A binder for Sigma-70 region 2 from Oscillospiraceae faces a surface that mixes greasy side chains with charged ones, across both helices and loops. The chemical problem is to shield the greasy parts from water without leaving a buried charge or polar group short of a partner.

The target sequence is: MDEQQLQDAFSAGDEAALSAAIDRYGQSLLRYCHHILCDYHEAQDAVQDTFFKAWRYRERLKAAPLQPWLYRLAYTACIDQIRRRKRQLFAPPPPPSSDPDYIGEDLRRALLTLKPAERALVFGRVMEEQPFEVLAQRHGVSAATARQRYQRAKKKLARALAPSHPSCAKEDCL

The starting design, a 78-residue minibinder, is: MEEIKKVFGMNREEAIAFLKEQMKEVKVALSKALDSDSKDAEKEIKELLDKASLLLLLLLAVMAGEKPKYEDYKEWFQ

The two are predicted to dock like this:
Amino acid sequence: MDEQQLQDAFSAGDEAALSAAIDRYGQSLLRYCHHILCDYHEAQDAVQDTFFKAWRYRERLKAAPLQPWLYRLAYTACIDQIRRRKRQLFAPPPPPSSDPDYIGEDLRRALLTLKPAERALVFGRVMEEQPFEVLAQRHGVSAATARQRYQRAKKKLARALAPSHPSCAKEDCL
Amino acid sequence: MEEIKKVFGMNREEAIAFLKEQMKEVKVALSKALDSDSKDAEKEIKELLDKASLLLLLLLAVMAGEKPKYEDYKEWFQ
């Protein structure tokens, strides 16, 4: 089933098209949400929410392609997950889900040094290849501000991923 | 990317060690690419983030006791 056939069947309410869309886009959407959320279970929840919303509002799928629409819904779902976490600031953090005590890798820890909006901006620029004008509208800032924040976020992430300071002879710093 | 396919033939302990080593290599390359202002670096960053995304998904699944199947991840390797 080509992209247009899938999109047409999806908007028409063909349940087989929903299954096909999950098969085709599910893993890439999970990757996208995981980069924003840095949490596997939250990323799975965001992807499920994305497909539920896409299906519920499928009749609003205009001439725009299905894949970009799914990614827009996924971004919103990720921001909603982050807002839910913030509303729980005064509650004890829940224990990790039932998976093993996952020690964060250096990359995951480095991504978490960025604010969620910064991660979303870097991902939107690099992975979605969006112009700063589009990202600016998404983030509620000017294109110049979006560009400036992107460069700062890149440098922050680069520093967080770098080994110990180069002037330090690395054997046991600390 | 192609070297990551090796994980589908590994036991749990081998897979964890392999995925962690691959992630270390990605971290080094990503740090360098992120520090560059070159437009060509953005393509490299995208490739590295795709690789990192796959590595993290596989590592989480393996650590949870699942055995990943290549078929479930094949679109990452096209």

Every structure and binding outcome here is computed, and none is measured. Each round compares a variant with the reference, the best design so far. Residues of the target are marked "target", and all others belong to the binder.

## Round 1

Problem: Which bin does K27I/L59I belong in: stronger binder, weaker binder, or no change?

Solution: A much stronger predicted binder, and the new reference. In helix 2, K27I gives up a salt bridge to target D106 but still rests against target L161, a natural partner for isoleucine. In helix 3, L59I keeps target Y102 and adds target I103. Better hydrophobic packing may explain the gain, though neither change is tested alone.

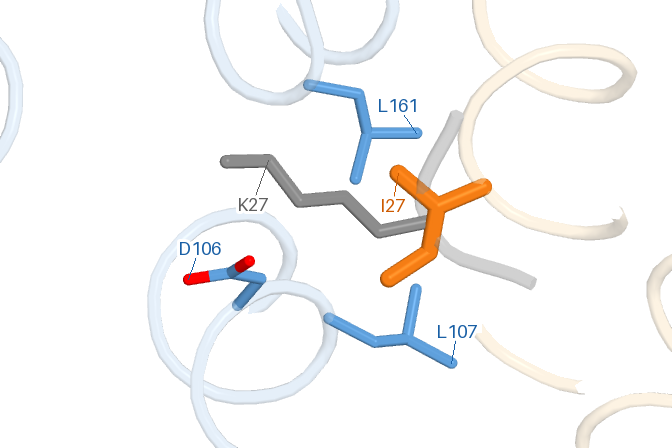
K27I beside target D106, L107 and L161, with the old side chain gray, the new one orange and target residues blue. Only one of the repeated predictions is pictured each time, with dashes for its possible hydrogen bonds; the discussion ignores those that don't recur across predictions.

## Round 2

Problem: Which direction does binding move with S53Y/L60N?

Solution: Sharply upward in the prediction, so both changes carry forward. These helix 3 positions previously only grazed the target. In a shifted pose, Y53 lies against target H35, L111 and F123 and hydrogen-bonds to the backbone of target F90. N60 hydrogen-bonds to target Y102 and the backbone of target P94, which a leucine side chain cannot do. Either change could drive the gain.

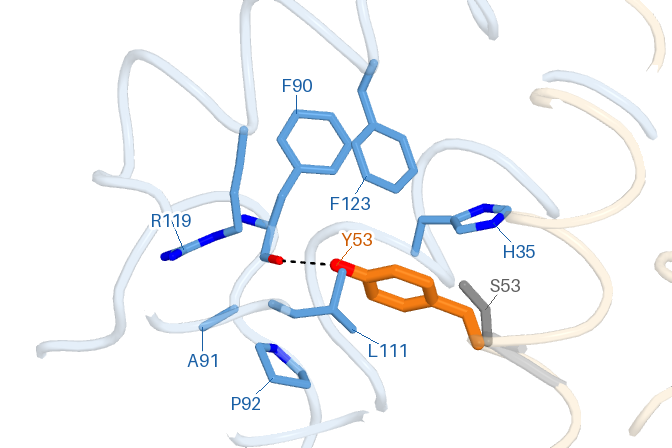
S53Y near target H35, F90, L111 and F123, with the old binder laid onto the new pose.

## Round 3

Problem: What is L30M/L34D/I59V/E75D likely to do to binding?

Solution: Likely diminish it greatly, and no reliable complex is predicted. In the reference, helix 2 residues L30 and L34 cover target L157, A158 and L161, I59 meets target Y102 and I103, and helix 4's E75 hydrogen-bonds to target H34. Placing aspartate's charge on a greasy patch makes L34D a plausible culprit among the four.

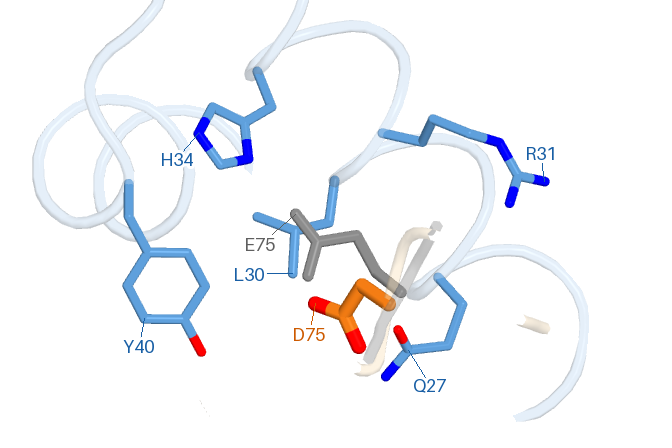
E75D near target R31 and H34, with the variant laid onto the earlier pose.

## Round 4

Problem: Is I45A/A52H/Y53S/L57Y a stronger binder, a weaker binder, or no different?

Solution: A stronger predicted binder, which becomes the reference. All four changes lie in helix 3, and the pose moves again. H52 reaches target I103 as well as target L107, and Y57 meets target Y102, whereas leucine touched target H34, C38 and P93. S53 trades tyrosine's contacts for a hydrogen bond to target R31, while A45 nearly loses target V126. The new contacts with the target's loop may outweigh those losses.

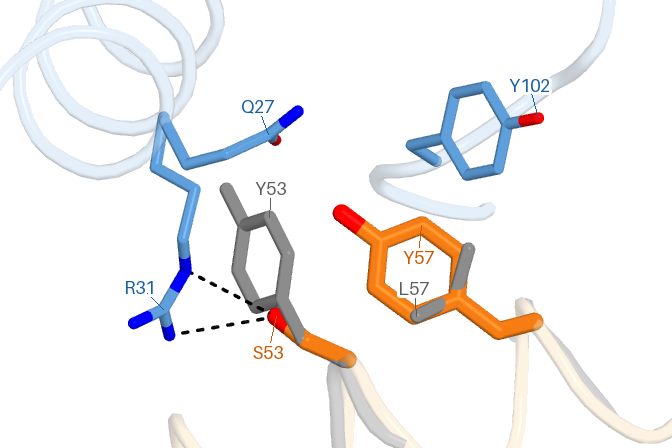
Y53S and L57Y with target Q27, R31 and Y102, the old binder laid onto the new pose.

## Round 5

Problem: Which way does binding move with L49I/Y57L?

Solution: Nowhere; predicted binding stays about flat, and the reference stands. On helix 3, I49 retains target F123 and M127, and L57 still touches target Y102. Both sites appear to accept another hydrophobic shape.

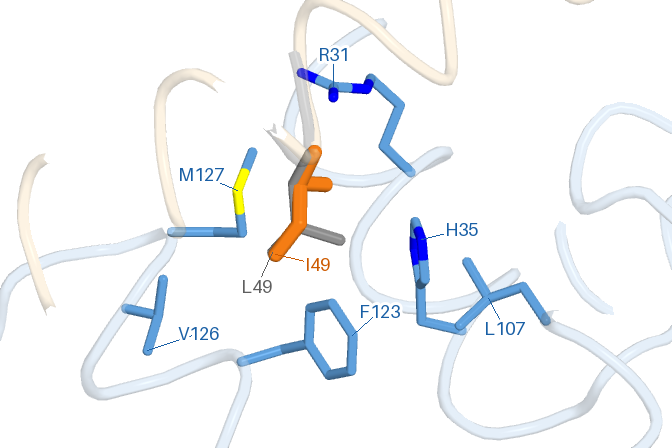
L49I among target R31, F123 and M127.

## Round 6

Problem: What is the likely effect of I27L/K46E on binding?

Solution: It is predicted to diminish it, so neither change is kept. L27 loses target L161. In helix 3, K46 lay against target V126, M127 and E129, whereas glutamate loses that packing and sets one negative charge beside another. Repulsion is a reasonable explanation, though I27L may share the blame.

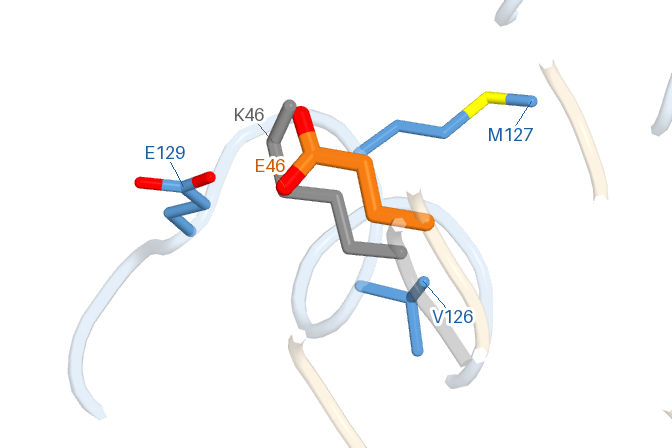
K46E beside target V126, M127 and E129.

## Round 7

Problem: Where does L34R/S36P/L56Q/Y57F fall: stronger binder, weaker binder, or no change?

Solution: A weaker binder, by prediction. R34 makes no lasting contact where leucine covered target L157 and A158, and loop residue P36 loses a backbone hydrogen bond to target K154. On helix 3, Q56 and F57 both stay against target Y102, and Q56 adds a hydrogen bond to the backbone of target G104. The cost therefore probably arises around positions 34 and 36.

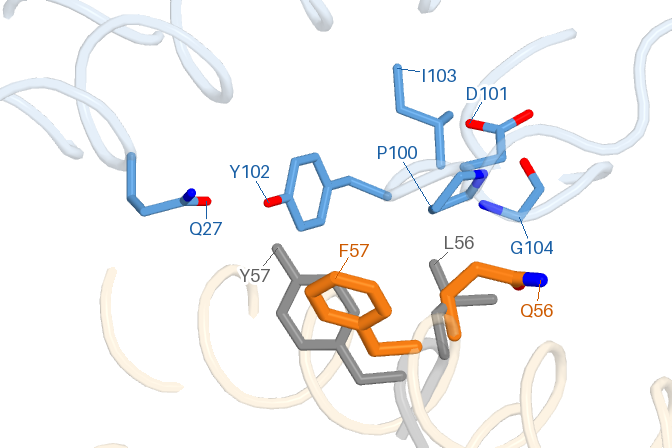
L56Q and Y57F along target P100, Y102, I103 and G104.

## Round 8

Problem: In which direction does I27V/E47K/L49F/H52N move binding?

Solution: Nowhere much in the prediction, so the reference stays. V27 keeps isoleucine's partners, and position 47 in helix 3 makes no lasting contact with either charge. The larger F49 adds target L107 and V126, while N52 exchanges histidine's packing for a hydrogen bond to the backbone of target I103. The changes may each be neutral, or they may cancel.

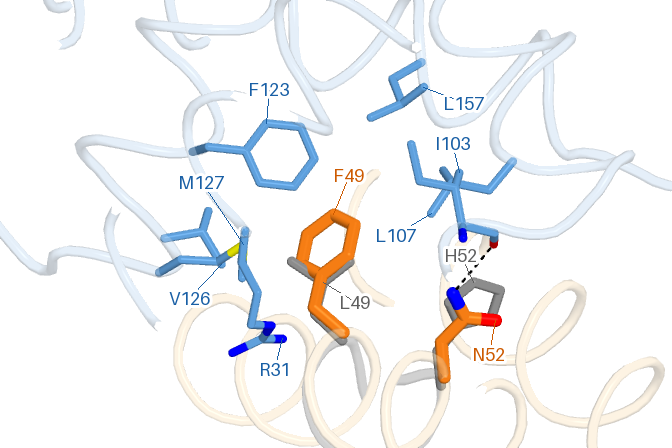
L49F and H52N with target I103, L107, F123 and V126.

## Round 9

Problem: What is L49I/D50E/S53F/Y57L likely to do to binding?

Solution: Diminish it severely, the prediction says. E50 loses aspartate's salt bridge to target R31, F53 replaces serine's hydrogen bond to that arginine with packing, and the binder repositions. Because L49I/Y57L is harmless in round 5, suspicion falls on D50E, S53F or both, which loosen the polar hold on target R31.

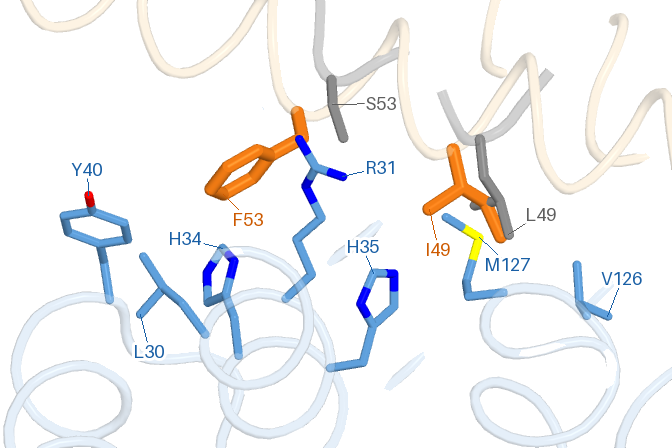
L49I and S53F near target R31, H35 and M127.

## Round 10

Problem: Which bin fits S31F/H52V: stronger binder, weaker binder, or no change?

Solution: A far weaker predicted binder, with no dependable bound structure. In helix 2 of the reference, S31 hydrogen-bonds to the backbone of target A158 and A162. Phenylalanine has no hydroxyl and probably cannot fit so close. The shorter V52 may also give up histidine's reach to target I103 and L107.

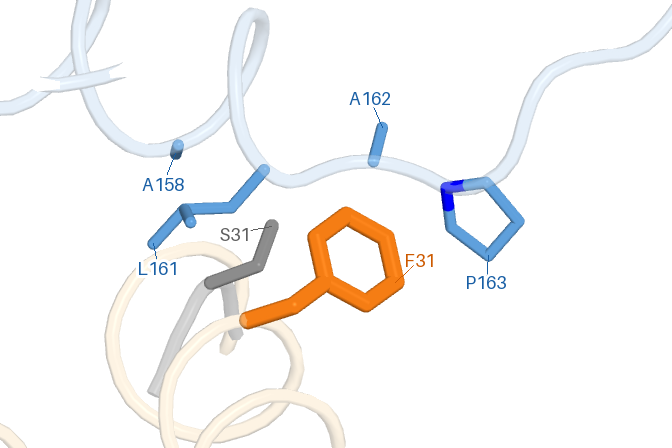
S31F beside target A158, L161 and A162.

## Round 11

Problem: Which direction does binding move with L34K/D37E?

Solution: Steeply downward in the prediction, which finds no convincing pose. L34 ordinarily covers target L157 and A158, while loop residue D37 forms salt bridges with target K154 and K155. K34 would bring positive charge to a greasy patch flanked by lysines. E37 keeps its charge, making it the milder suspect, though its extra length could matter.

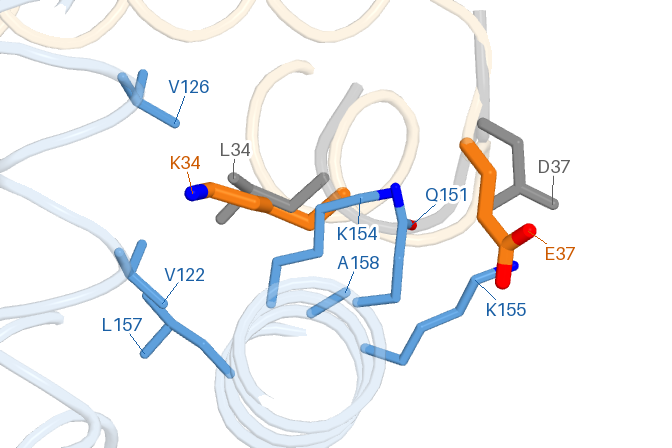
L34K and D37E near target K154, K155, L157 and A158, with the variant laid onto the earlier pose.

## Round 12

Problem: How is D37L/E42Q/D50E/N60E likely to affect binding?

Solution: It is expected to diminish it greatly. L37 cannot pair with target K154 and K155. In helix 3, Q42 loses glutamate's salt bridge to target R125 and hydrogen bond to target Y150, and E50 again lets go of target R31. E60 gains a hydrogen bond to target Y102, apparently too little to offset the broken charge pairs.

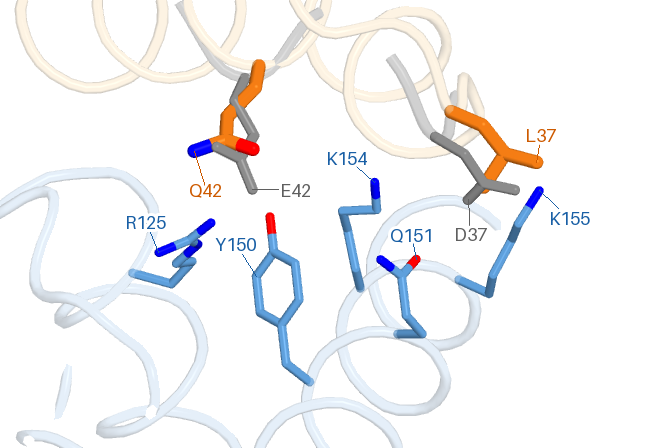
E42Q and D37L with target R125, Y150, K154 and K155.

## Round 13

Problem: Does D35L/L49I/L56N/K67E give a stronger binder, a weaker binder, or no change?

Solution: No real change is predicted, and the reference remains. At the end of helix 2, L35 swaps a backbone hydrogen bond to target K155 for contact with target K155 and A158. I49 keeps its hydrophobic partners, N56 retains only target G104, and loop position 67 stays off the interface. New contacts between H52 and target G104 may help compensate.

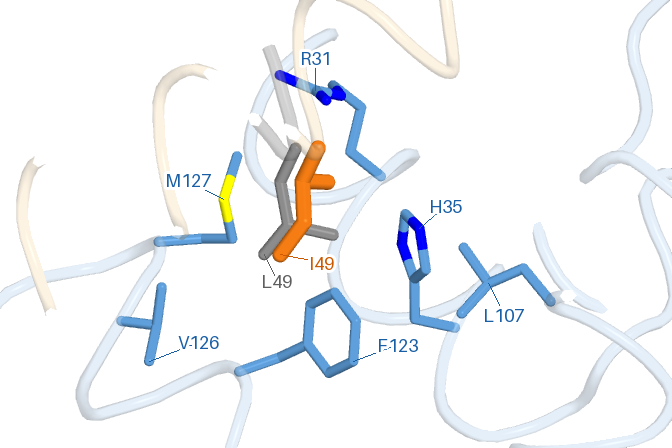
L49I near target F123, V126 and M127.

## Round 14

Problem: Which way does S31M/D35W/K46Y/N60Y send binding?

Solution: Far downward by prediction, leaving no trustworthy complex to inspect. Every change adds bulk. D35 and K46 contact the target in the reference, while N60 only brushes target P100 and D101. M31 removes the hydroxyl that bonds to the target backbone, echoing round 10, but the cause cannot be isolated.

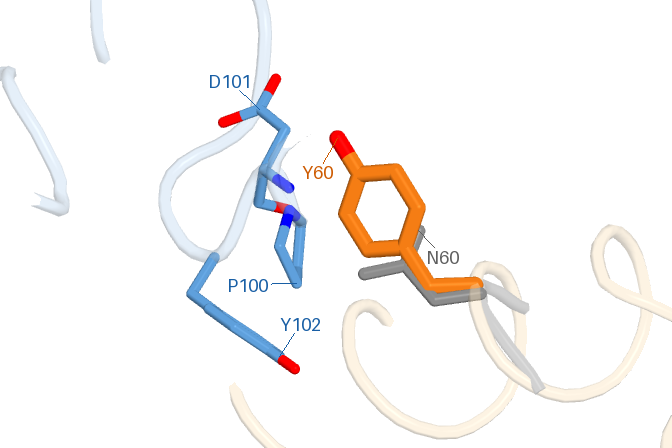
N60Y near target P100, D101 and Y102, with the variant laid onto the earlier pose.

## Round 15

Problem: What is L30Y/L34Y/D37K/L56N likely to do to binding?

Solution: Likely diminish it sharply, with no settled pose predicted. Tyrosines may crowd the patch that the two leucines cover at target L157, A158 and L161. K37 would face target K154 and K155 with repulsion in place of attraction. L56N, tolerated within round 13, is less suspect.

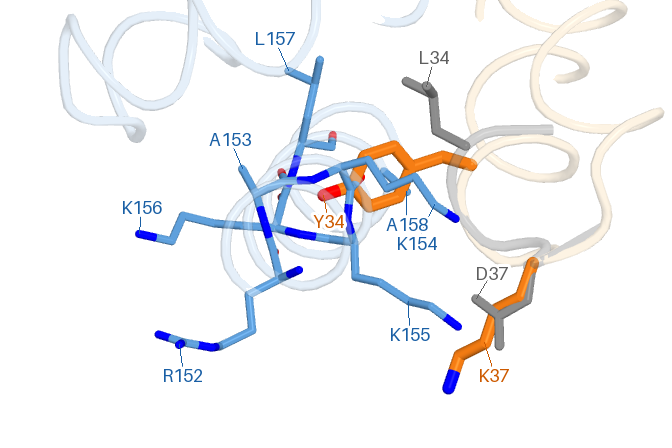
L34Y and D37K near target K154, K155 and L157, with the variant laid onto the earlier pose.

## Round 16

Problem: How does L34A/D35P/E42Q/A45V sort: stronger binder, weaker binder, or no change?

Solution: A much weaker predicted binder, without a reliable placement. A34 probably underfills leucine's site at target L157 and A158, proline may distort the end of helix 2, and Q42 lacks the charge that pairs with target R125. The effect of V45, where alanine only grazed target V126, is unclear.

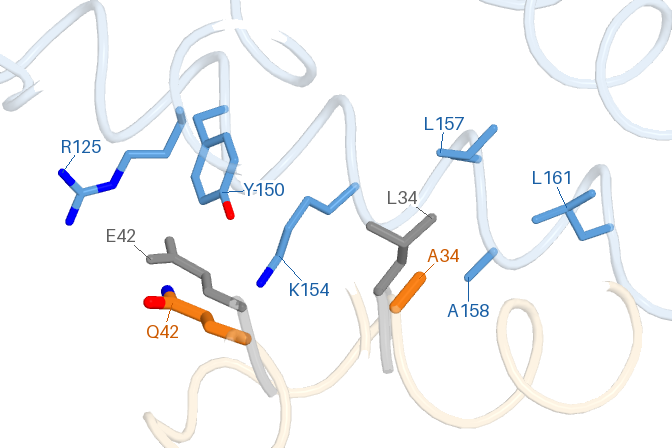
L34A and E42Q with target R125, Y150, L157 and A158.

## Round 17

Problem: Which direction does binding take with S31L/L49Q?

Solution: Far downward in the prediction, and the bound arrangement is uncertain. L31 cannot make serine's side-chain hydrogen bonds to target A158 and A162, and Q49 would put a polar amide against target F123 and M127. Either mismatch could be responsible.

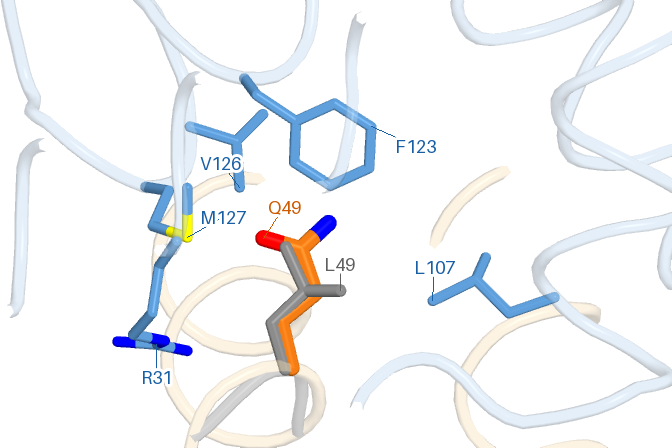
L49Q among target L107, F123 and M127, with the variant laid onto the earlier pose.

## What the predictions favor

The best design overall comes from round 4 and is predicted to bind far better than the start. It carries K27I/I45A/A52H/L57Y/L59I/L60N, with position 53 back at serine.

Its sequence is: MEEIKKVFGMNREEAIAFLKEQMKEVIVALSKALDSDSKDAEKEAKELLDKHSLLLYLINAVMAGEKPKYEDYKEWFQ

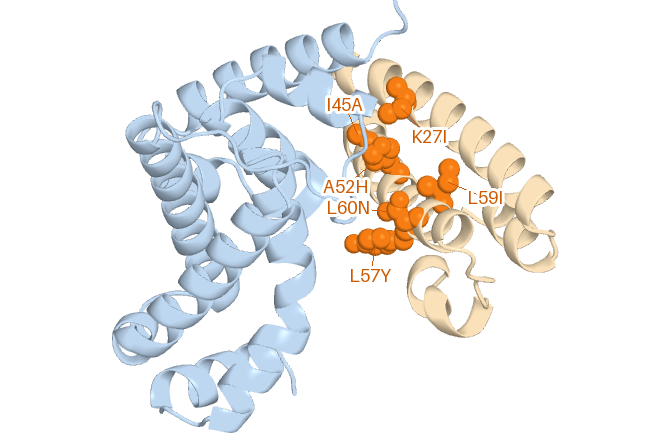
The final complex, with the target pale blue, the binder pale orange and side chains that differ from the start as orange spheres.

Because the changes come in groups, the preferences at single positions are inferences. On helix 2, the predictions favor aliphatic side chains at 27, 30 and 34 against target L157, A158 and L161, with a small hydrogen-bonding serine at 31. On helix 3, they favor a hydrophobic residue at 49 against target F123 and M127, where leucine, isoleucine and phenylalanine all appear acceptable. H52, L56 and Y57 line the loop from target Y102 to G104 and allow some variety.

Around this packing, the predictions favor acids matched to the target's bases: D37 with target K154 and K155, E42 with target R125, and D50, supported by S53, with target R31. They argue against bulk at 31, replacing leucine at 34, a polar side chain at 49, lengthening the acid at 50, and charges at 37 or 46 that repel their neighbors on the target.